The target is a DUF2132 domain-containing protein: MRIFPTEHSMSTAQHNALHGKTLEQILTELVAHYQWHGLAERIDVRCFKSNPTIKSSLTFLRKTPWAREKVEQLYVKLQRQA

Our starting antibody Fv, numbered sequentially along each chain, is: VH: QVQLQESGPGLVKPSETLSLTCTVSGFSVSNEIFHWVRQAPGKGLEWLGVIIVGIGTFYNTPFTSRLTISVDTSKNQFSLKLSSVTAADTAVYYCARDEDEYFDHWGQGTLVTVSS VL: EIVLTQSPDFQSVTPKEKVTITCRASQSVGTSLHWYQQKPDQSPKLLIKHATTLASGIPSRFSGSGSGTDFTLTINSLEAEDAATYYCQQVYKSPDTFGQGTKLEIK

Predicted complex (target, then binder):
Amino acid sequence: MRIFPTEHSMSTAQHNALHGKTLEQILTELVAHYQWHGLAERIDVRCFKSNPTIKSSLTFLRKTPWAREKVEQLYVKLQRQA
Amino acid sequence: QVQLQESGPGLVKPSETLSLTCTVSGFSVSNEIFHWVRQAPGKGLEWLGVIIVGIGTFYNTPFTSRLTISVDTSKNQFSLKLSSVTAADTAVYYCARDEDEYFDHWGQGTLVTVSS
Amino acid sequence: EIVLTQSPDFQSVTPKEKVTITCRASQSVGTSLHWYQQKPDQSPKLLIKHATTLASGIPSRFSGSGSGTDFTLTINSLEAEDAATYYCQQVYKSPDTFGQGTKLEIK
């Protein structure tokens, strides 16, 4: 059973989970849940490994659309588990 | 007291490399975020790129093939190199610190003229 | 690329009048919109951060409003020293961009 209707539902859930959230809020919640170490294990980007901070990671993510997308997708996943 | 100051040659010949240094005082460049911005005479502000010290650099699209931003932490400086310059690169060049998306400290700016 | 369009390009104003400068983004930038003042032969100076927050040391006659695509800088009672060019800036999405500038002169 590969999630044919679930994929459509995931797109709708993704919109709802991100609604009204800033990237800073998203990142703050992810760091609170996974810690920097856990976040770095799930998304392989230098900003989560090398002296990570909210400030430097936000700047990196705003300049790196593929990484930003992975962060947002991980956040949607976290919100569905709640 | 935080201070940024640009330095470098005021005159550069076409096709050569424009090279500038921003000297930082009052704080360490380590773990900071710095930008280069330029302003052609009588024109507006144009973002060139950013260095996230220790992490990476990002350049505005027109400059990706010509621009290099680097840092020297032992001298507390960061630098700009812009290759293959033309008269269109004549501008005042500013370095700036990114505090939280906004640039809270700017250098005084240095005019670079590209002329034969 | 997010284009920021300011209005007006130029305005000649009488002291003590209220001045309104607008900045429109080609796509939403949330509240990641900042305002700078640049006087002749000087570097830009931060006025408003995150659309609405007054930067340290900036007089309270300056205020900012807006979110998404439409933003406003207001000078409630213009003083002679406010003659300058004003720029909006976004860093929400790469590349960073500035508006084209609004030049204010005193009549």

Every structure and binding effect here comes from prediction, and none from measurement.

## Trial 1

We begin with VH F58S/D98M. In the starting design, our template, VH Phe58 rests against target Phe60 and Lys63, and VH Asp98 has a backbone hydrogen bond with target Lys55. Following these mutations, the complex shows greatly impaired predicted binding. No reliable pose emerges, and we cannot divide the blame between the two.

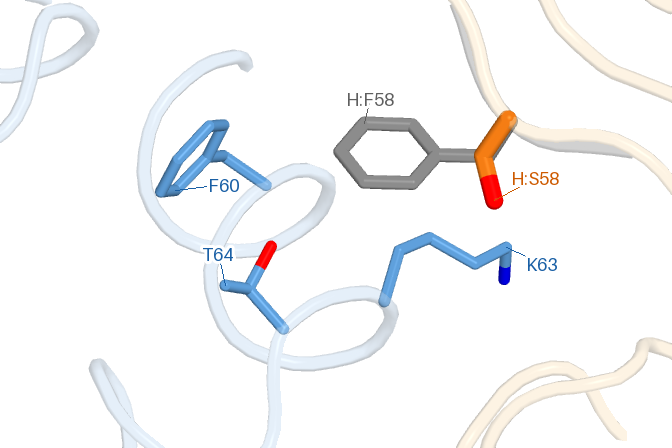
VH F58S overlaid on the template's pose, with the old side chain gray, the new one orange, and target Phe60, Lys63 and Thr64 blue. The close-ups each come from a single predicted structure, whose polar contacts are dashed; some don't hold up in repeat predictions, and the text doesn't count them.

## Trial 2

VH I33S shortens a CDR-H1 side chain that lies against target Lys55 and Thr59. The prediction reads: probably a worse binder. Its placement is uncertain, but serine may be too small to cover that surface.

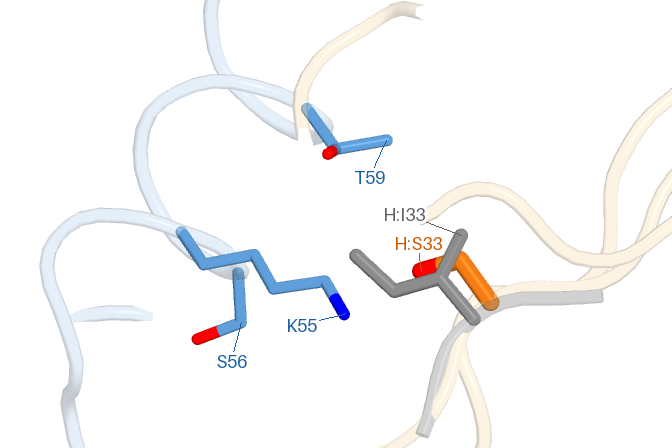
VH I33S beside target Lys55, Ser56 and Thr59.

## Trial 3

VH I33Q replaces the same isoleucine with a longer polar residue. Per the model, binding moves neither up nor down appreciably, so we keep the template. Glutamine preserves both packing contacts and adds a hydrogen bond to target Thr59. This suggests that reach matters more here than being hydrophobic.

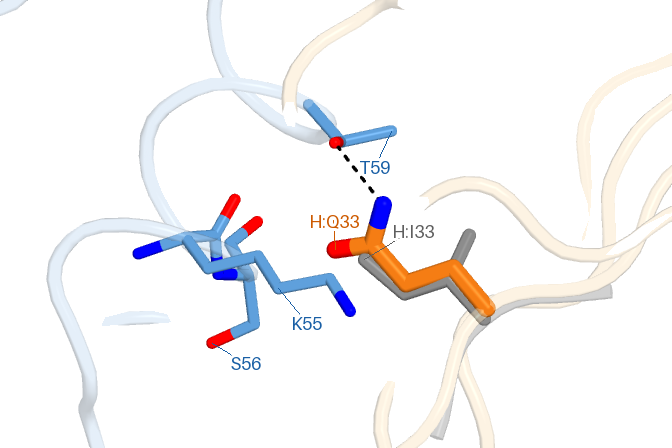
VH I33Q beside target Lys55, Ser56 and Thr59.

## Trial 4

Now to CDR-H2, where VH I55Y changes a residue nestled against target Cys47 and Phe60. The mutation appears to impair predicted binding severely. There is no dependable pose to inspect, though the ring may fit poorly.

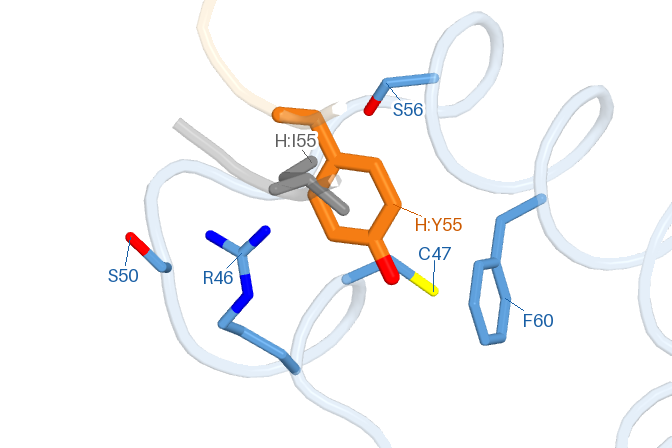
VH I55Y among target Arg46, Cys47, Ser50, Ser56 and Phe60.

## Trial 5

VH I55F offers that same patch a ring without the hydroxyl. Given this mutation, the variant is expected to fall far short of the template. The pose is again unresolved, but the two results together point to size or shape as the likely trouble.

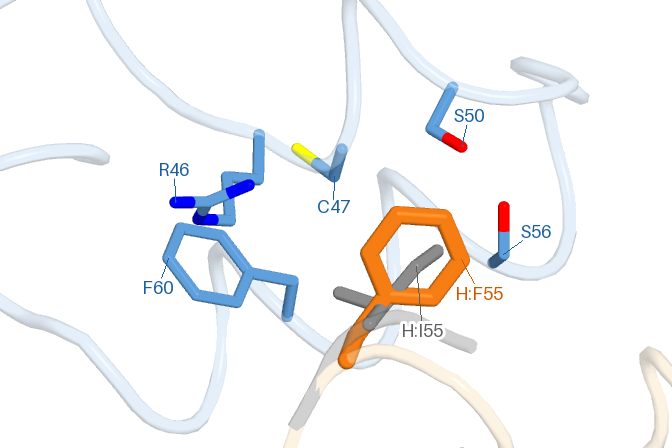
VH I55F among target Arg46, Cys47, Ser50, Ser56 and Phe60.

## Trial 6

VH I52Y alters another CDR-H2 isoleucine, which touches target Ser56, Thr59 and Phe60. Following the mutation, modelled binding is much weaker. We get no trustworthy contacts, but tyrosine plausibly crowds this face of the target helix.

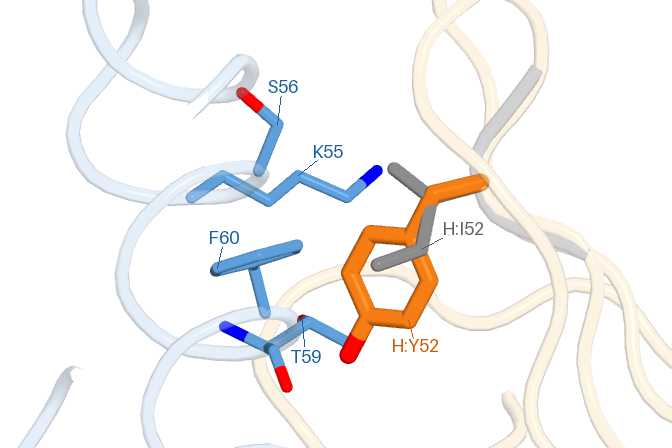
VH I52Y overlaid on the template's pose, near target Lys55, Ser56, Thr59 and Phe60.

## Trial 7

VH I33A/I52N changes two isoleucines that together cover target Lys55, Ser56, Thr59 and Phe60. The computed verdict: probably a far worse binder. The complex cannot be placed with confidence. Lost nonpolar packing is a reasonable guess, though neither mutation is tested alone.

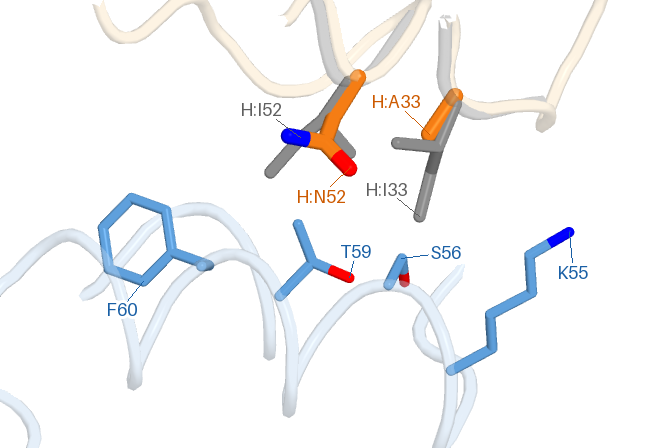
VH I33A/I52N overlaid on the template's pose, near target Lys55, Ser56, Thr59 and Phe60.

## Trial 8

We turn to VL S32D/S94G. In CDR-L1, VL Ser32 only grazes target Arg62. In CDR-L3, VL Ser94 bonds to that arginine backbone to backbone and leans on target Lys63. Per the model, binding moves sharply upward, and this variant becomes the template.

VL Asp32 now forms a salt bridge with target Arg62, while VL Gly94 keeps the backbone bond and adds one to target Lys63. Nearby, VL Val91 and Tyr92 gain backbone hydrogen bonds with the arginine. VH Glu101 gains a hydrogen bond to target Thr59, and VH Glu99 loses its backbone bond with target Lys55. Charge pairing and a more accommodating backbone could both contribute, but we cannot separate them.

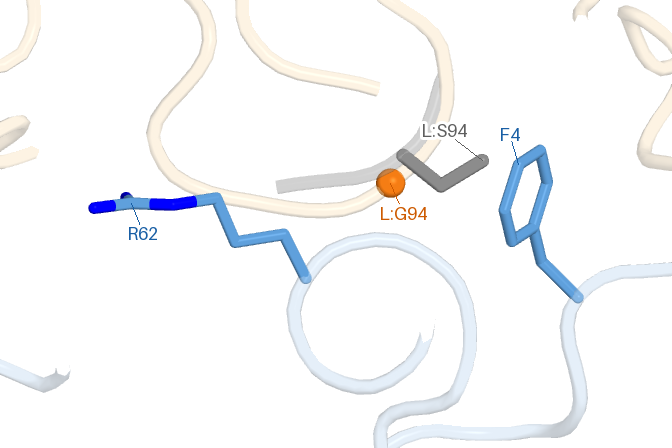
VL S94G near target Phe4 and Arg62, with the old binder overlaid on the new pose.

## Trial 9

VH D98E lengthens the CDR-H3 aspartate that has a backbone hydrogen bond with target Lys55. This appears to improve predicted binding, and we carry it into the template. VH Glu98 both hydrogen bonds to target Thr59 and packs against it, so the extra methylene probably supplies useful reach.

Around it, VH Glu99 gains a salt bridge to target Lys55, and VH Asn31 hydrogen bonds to target Asn51. VH Glu101 trades its bond to target Thr59 for packing against Leu58, and VL Val91 loses its backbone bond.

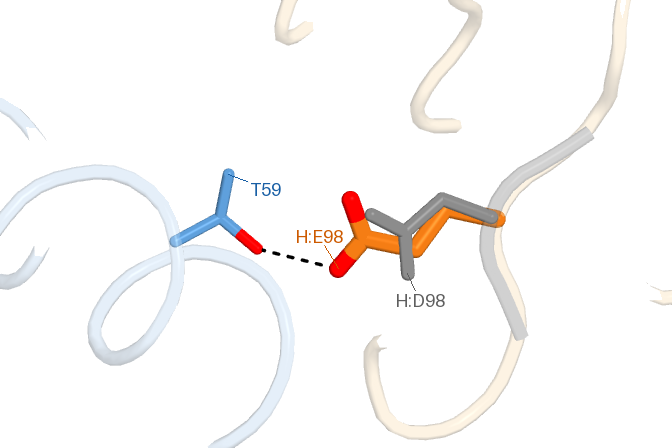
VH D98E beside target Thr59.

## Trial 10

Next door, VH E99D shortens the acid paired with target Lys55. Given this mutation, the variant is expected to roughly equal the template, which we retain. Aspartate keeps the salt bridge, which may explain the tolerance, although VH Glu32 loses its own bridge to that lysine amid other small rearrangements.

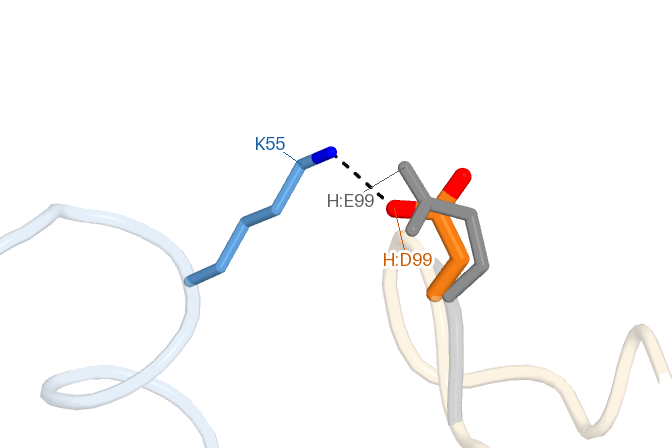
VH E99D beside target Lys55.

## Trial 11

VH F58Y adds a hydroxyl to the CDR-H2 ring lying against target Phe60 and Lys63. Following this mutation, the complex shows impaired predicted binding. Tyrosine holds on to the lysine but loses the phenylalanine. Perhaps accommodating a polar group pulls the ring away from its aromatic partner.

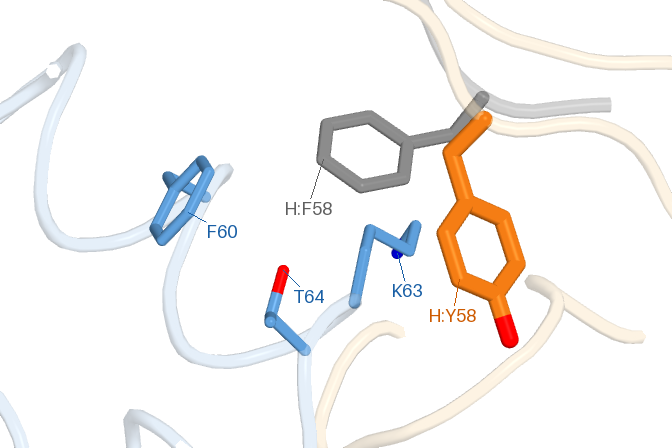
VH F58Y beside target Phe60, Lys63 and Thr64.

## Trial 12

VH N31T/E98Y replaces the hydrogen bond partners of target Asn51 and Thr59, respectively. Our note on the prediction: probably a much worse binder. Without a credible pose, we can only suspect that threonine lacks reach, that tyrosine is too bulky, or both.

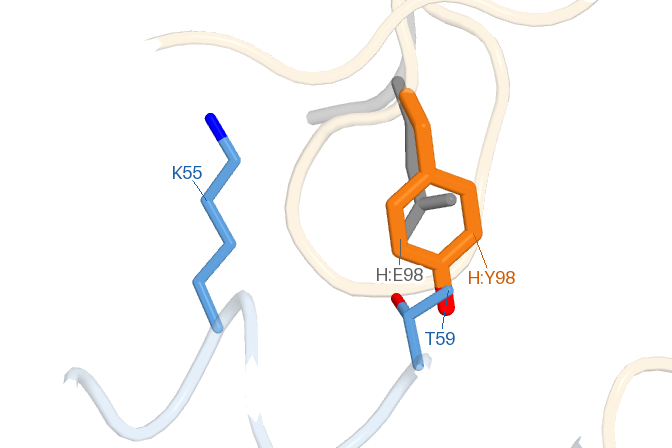
VH E98Y overlaid on the template's pose, near target Lys55 and Thr59.

## Trial 13

Consider VH I55Y/E101Q. VH Ile55 contacts target Cys47 and Phe60, while VH Glu101 lies against target Leu58 and Arg62 and forms a salt bridge with the latter. Per the model, binding moves downward relative to the template.

VH Tyr55 keeps target Cys47 but leaves Phe60 for Arg46, where it packs and makes a backbone hydrogen bond. VH Gln101 still touches target Arg62, with a hydrogen bond replacing the salt bridge. Hydrogen bonds to the target loop at Ser50 and Asn51 also disappear. Either mutation could be costly.

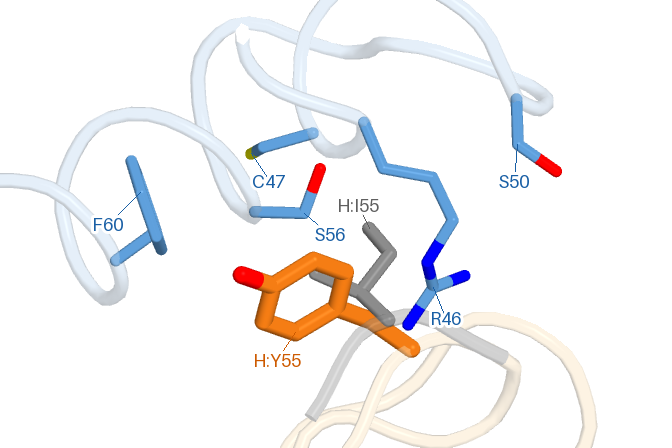
VH I55Y among target Arg46, Cys47, Ser50, Ser56 and Phe60.

## Trial 14

VH E98Q/E101Q turns two acids into amides, the first facing target Thr59 and the second target Leu58 and Arg62. The pair appears to impair computed binding greatly, and no convincing pose results. Since size hardly changes, losing negative charge beside a basic surface is the likely cause.

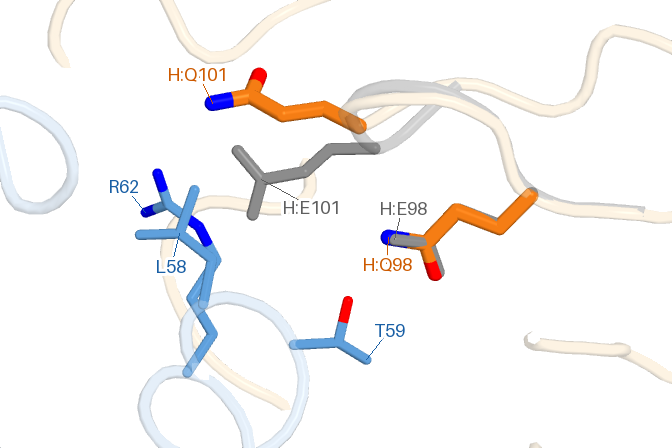
VH E98Q/E101Q overlaid on the template's pose, near target Leu58, Thr59 and Arg62.

## Trial 15

VL V91E puts an acid where valine only brushes target Arg62. Given this mutation, the variant is expected to fall short of the template. Yet VL Glu91 gains a salt bridge to target Lys63 and a backbone hydrogen bond with Arg62. VH Glu101 does slip off target Leu58, but the contacts do not clearly explain the result.

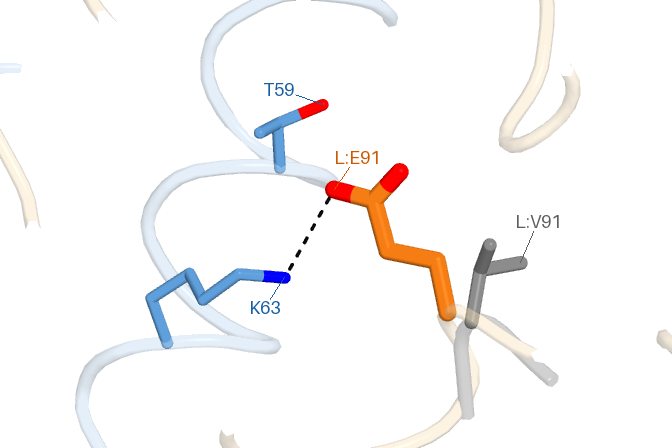
VL V91E beside target Thr59 and Lys63.

## Trial 16

VH I33V/I52L substitutes related aliphatic residues for the isoleucines covering target Lys55, Ser56, Thr59 and Phe60. Following these mutations, predicted binding drops steeply.

VH Leu52 keeps the same partners, VH Val33 exchanges target Thr59 for Ser56, and VH Glu98 also stops packing against that threonine. A looser fit around it may be responsible, though we cannot assign that to either mutation.

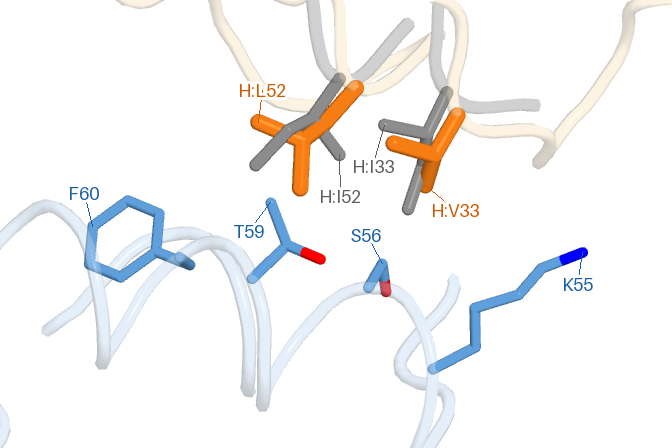
VH I33V/I52L beside target Lys55, Ser56, Thr59 and Phe60.

## Trial 17

Here we combine VH I52Q/VL V91W. The isoleucine sits against target Ser56, Thr59 and Phe60, and the valine makes only glancing contact with target Arg62. The forecast: probably a far worse binder. The geometry is uncertain, so both the added polarity and the added bulk remain suspects.

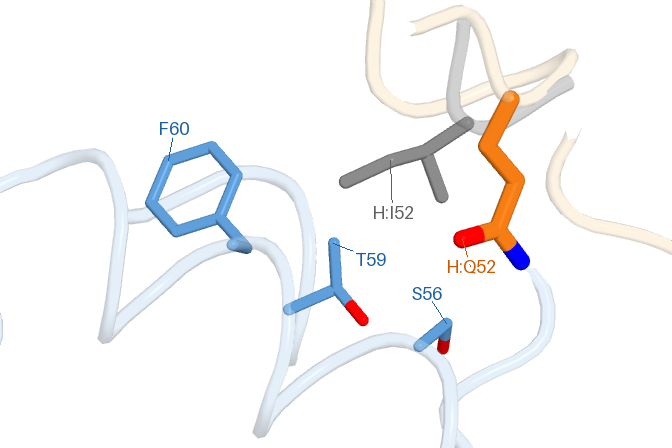
VH I52Q overlaid on the template's pose, near target Ser56, Thr59 and Phe60.

## Trial 18

VL D96Y puts an aromatic ring in place of the CDR-L3 aspartate paired with target Lys63. Per the model, binding moves far downward. We have no secure pose, but tyrosine cannot supply that salt bridge and may also crowd the site.

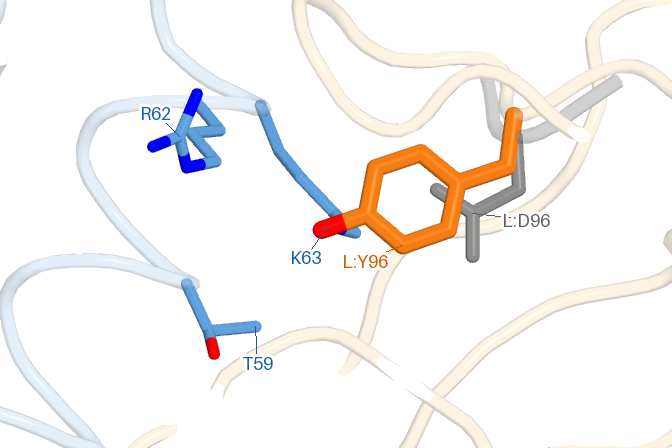
VL D96Y beside target Thr59, Arg62 and Lys63.

## What the target wants

The best design comes from trial 9 and carries VH D98E with VL S32D/S94G. It is predicted to bind far better than the start, and its interface is modelled with confidence.

Its sequence is: VH: QVQLQESGPGLVKPSETLSLTCTVSGFSVSNEIFHWVRQAPGKGLEWLGVIIVGIGTFYNTPFTSRLTISVDTSKNQFSLKLSSVTAADTAVYYCAREEDEYFDHWGQGTLVTVSS VL: EIVLTQSPDFQSVTPKEKVTITCRASQSVGTDLHWYQQKPDQSPKLLIKHATTLASGIPSRFSGSGSGTDFTLTINSLEAEDAATYYCQQVYKGPDTFGQGTKLEIK

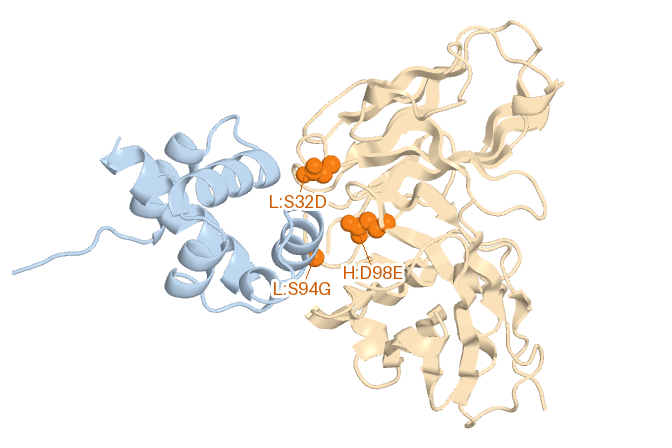
The whole final complex, with the target pale blue, the binder pale orange, and side chains that differ from the start as orange spheres.

So what should we take away? The predictions favor acidic side chains facing this target's basic helical surface. VH Glu32 and Glu99 meet target Lys55, with aspartate also accepted at VH 99. VH Glu101 and VL Asp32 meet target Arg62, and VL Asp96 meets target Lys63. Glutamate is preferred to aspartate at VH 98, where it reaches target Thr59. VL Asp32 and Gly94 are supported as a pair.

Alongside those charges, the predictions favor closely fitted packing around target Thr59 and Phe60: isoleucine at VH 52 and 55, phenylalanine at VH 58, and isoleucine or glutamine at VH 33. They argue against rings at VH 52, VH 55 or VL 96, serine at VH 33, tyrosine at VH 58, and neutralizing VH 98 and 101 together. They also favor valine over glutamate at VL 91, so even on this basic surface, an extra acid has to suit its position.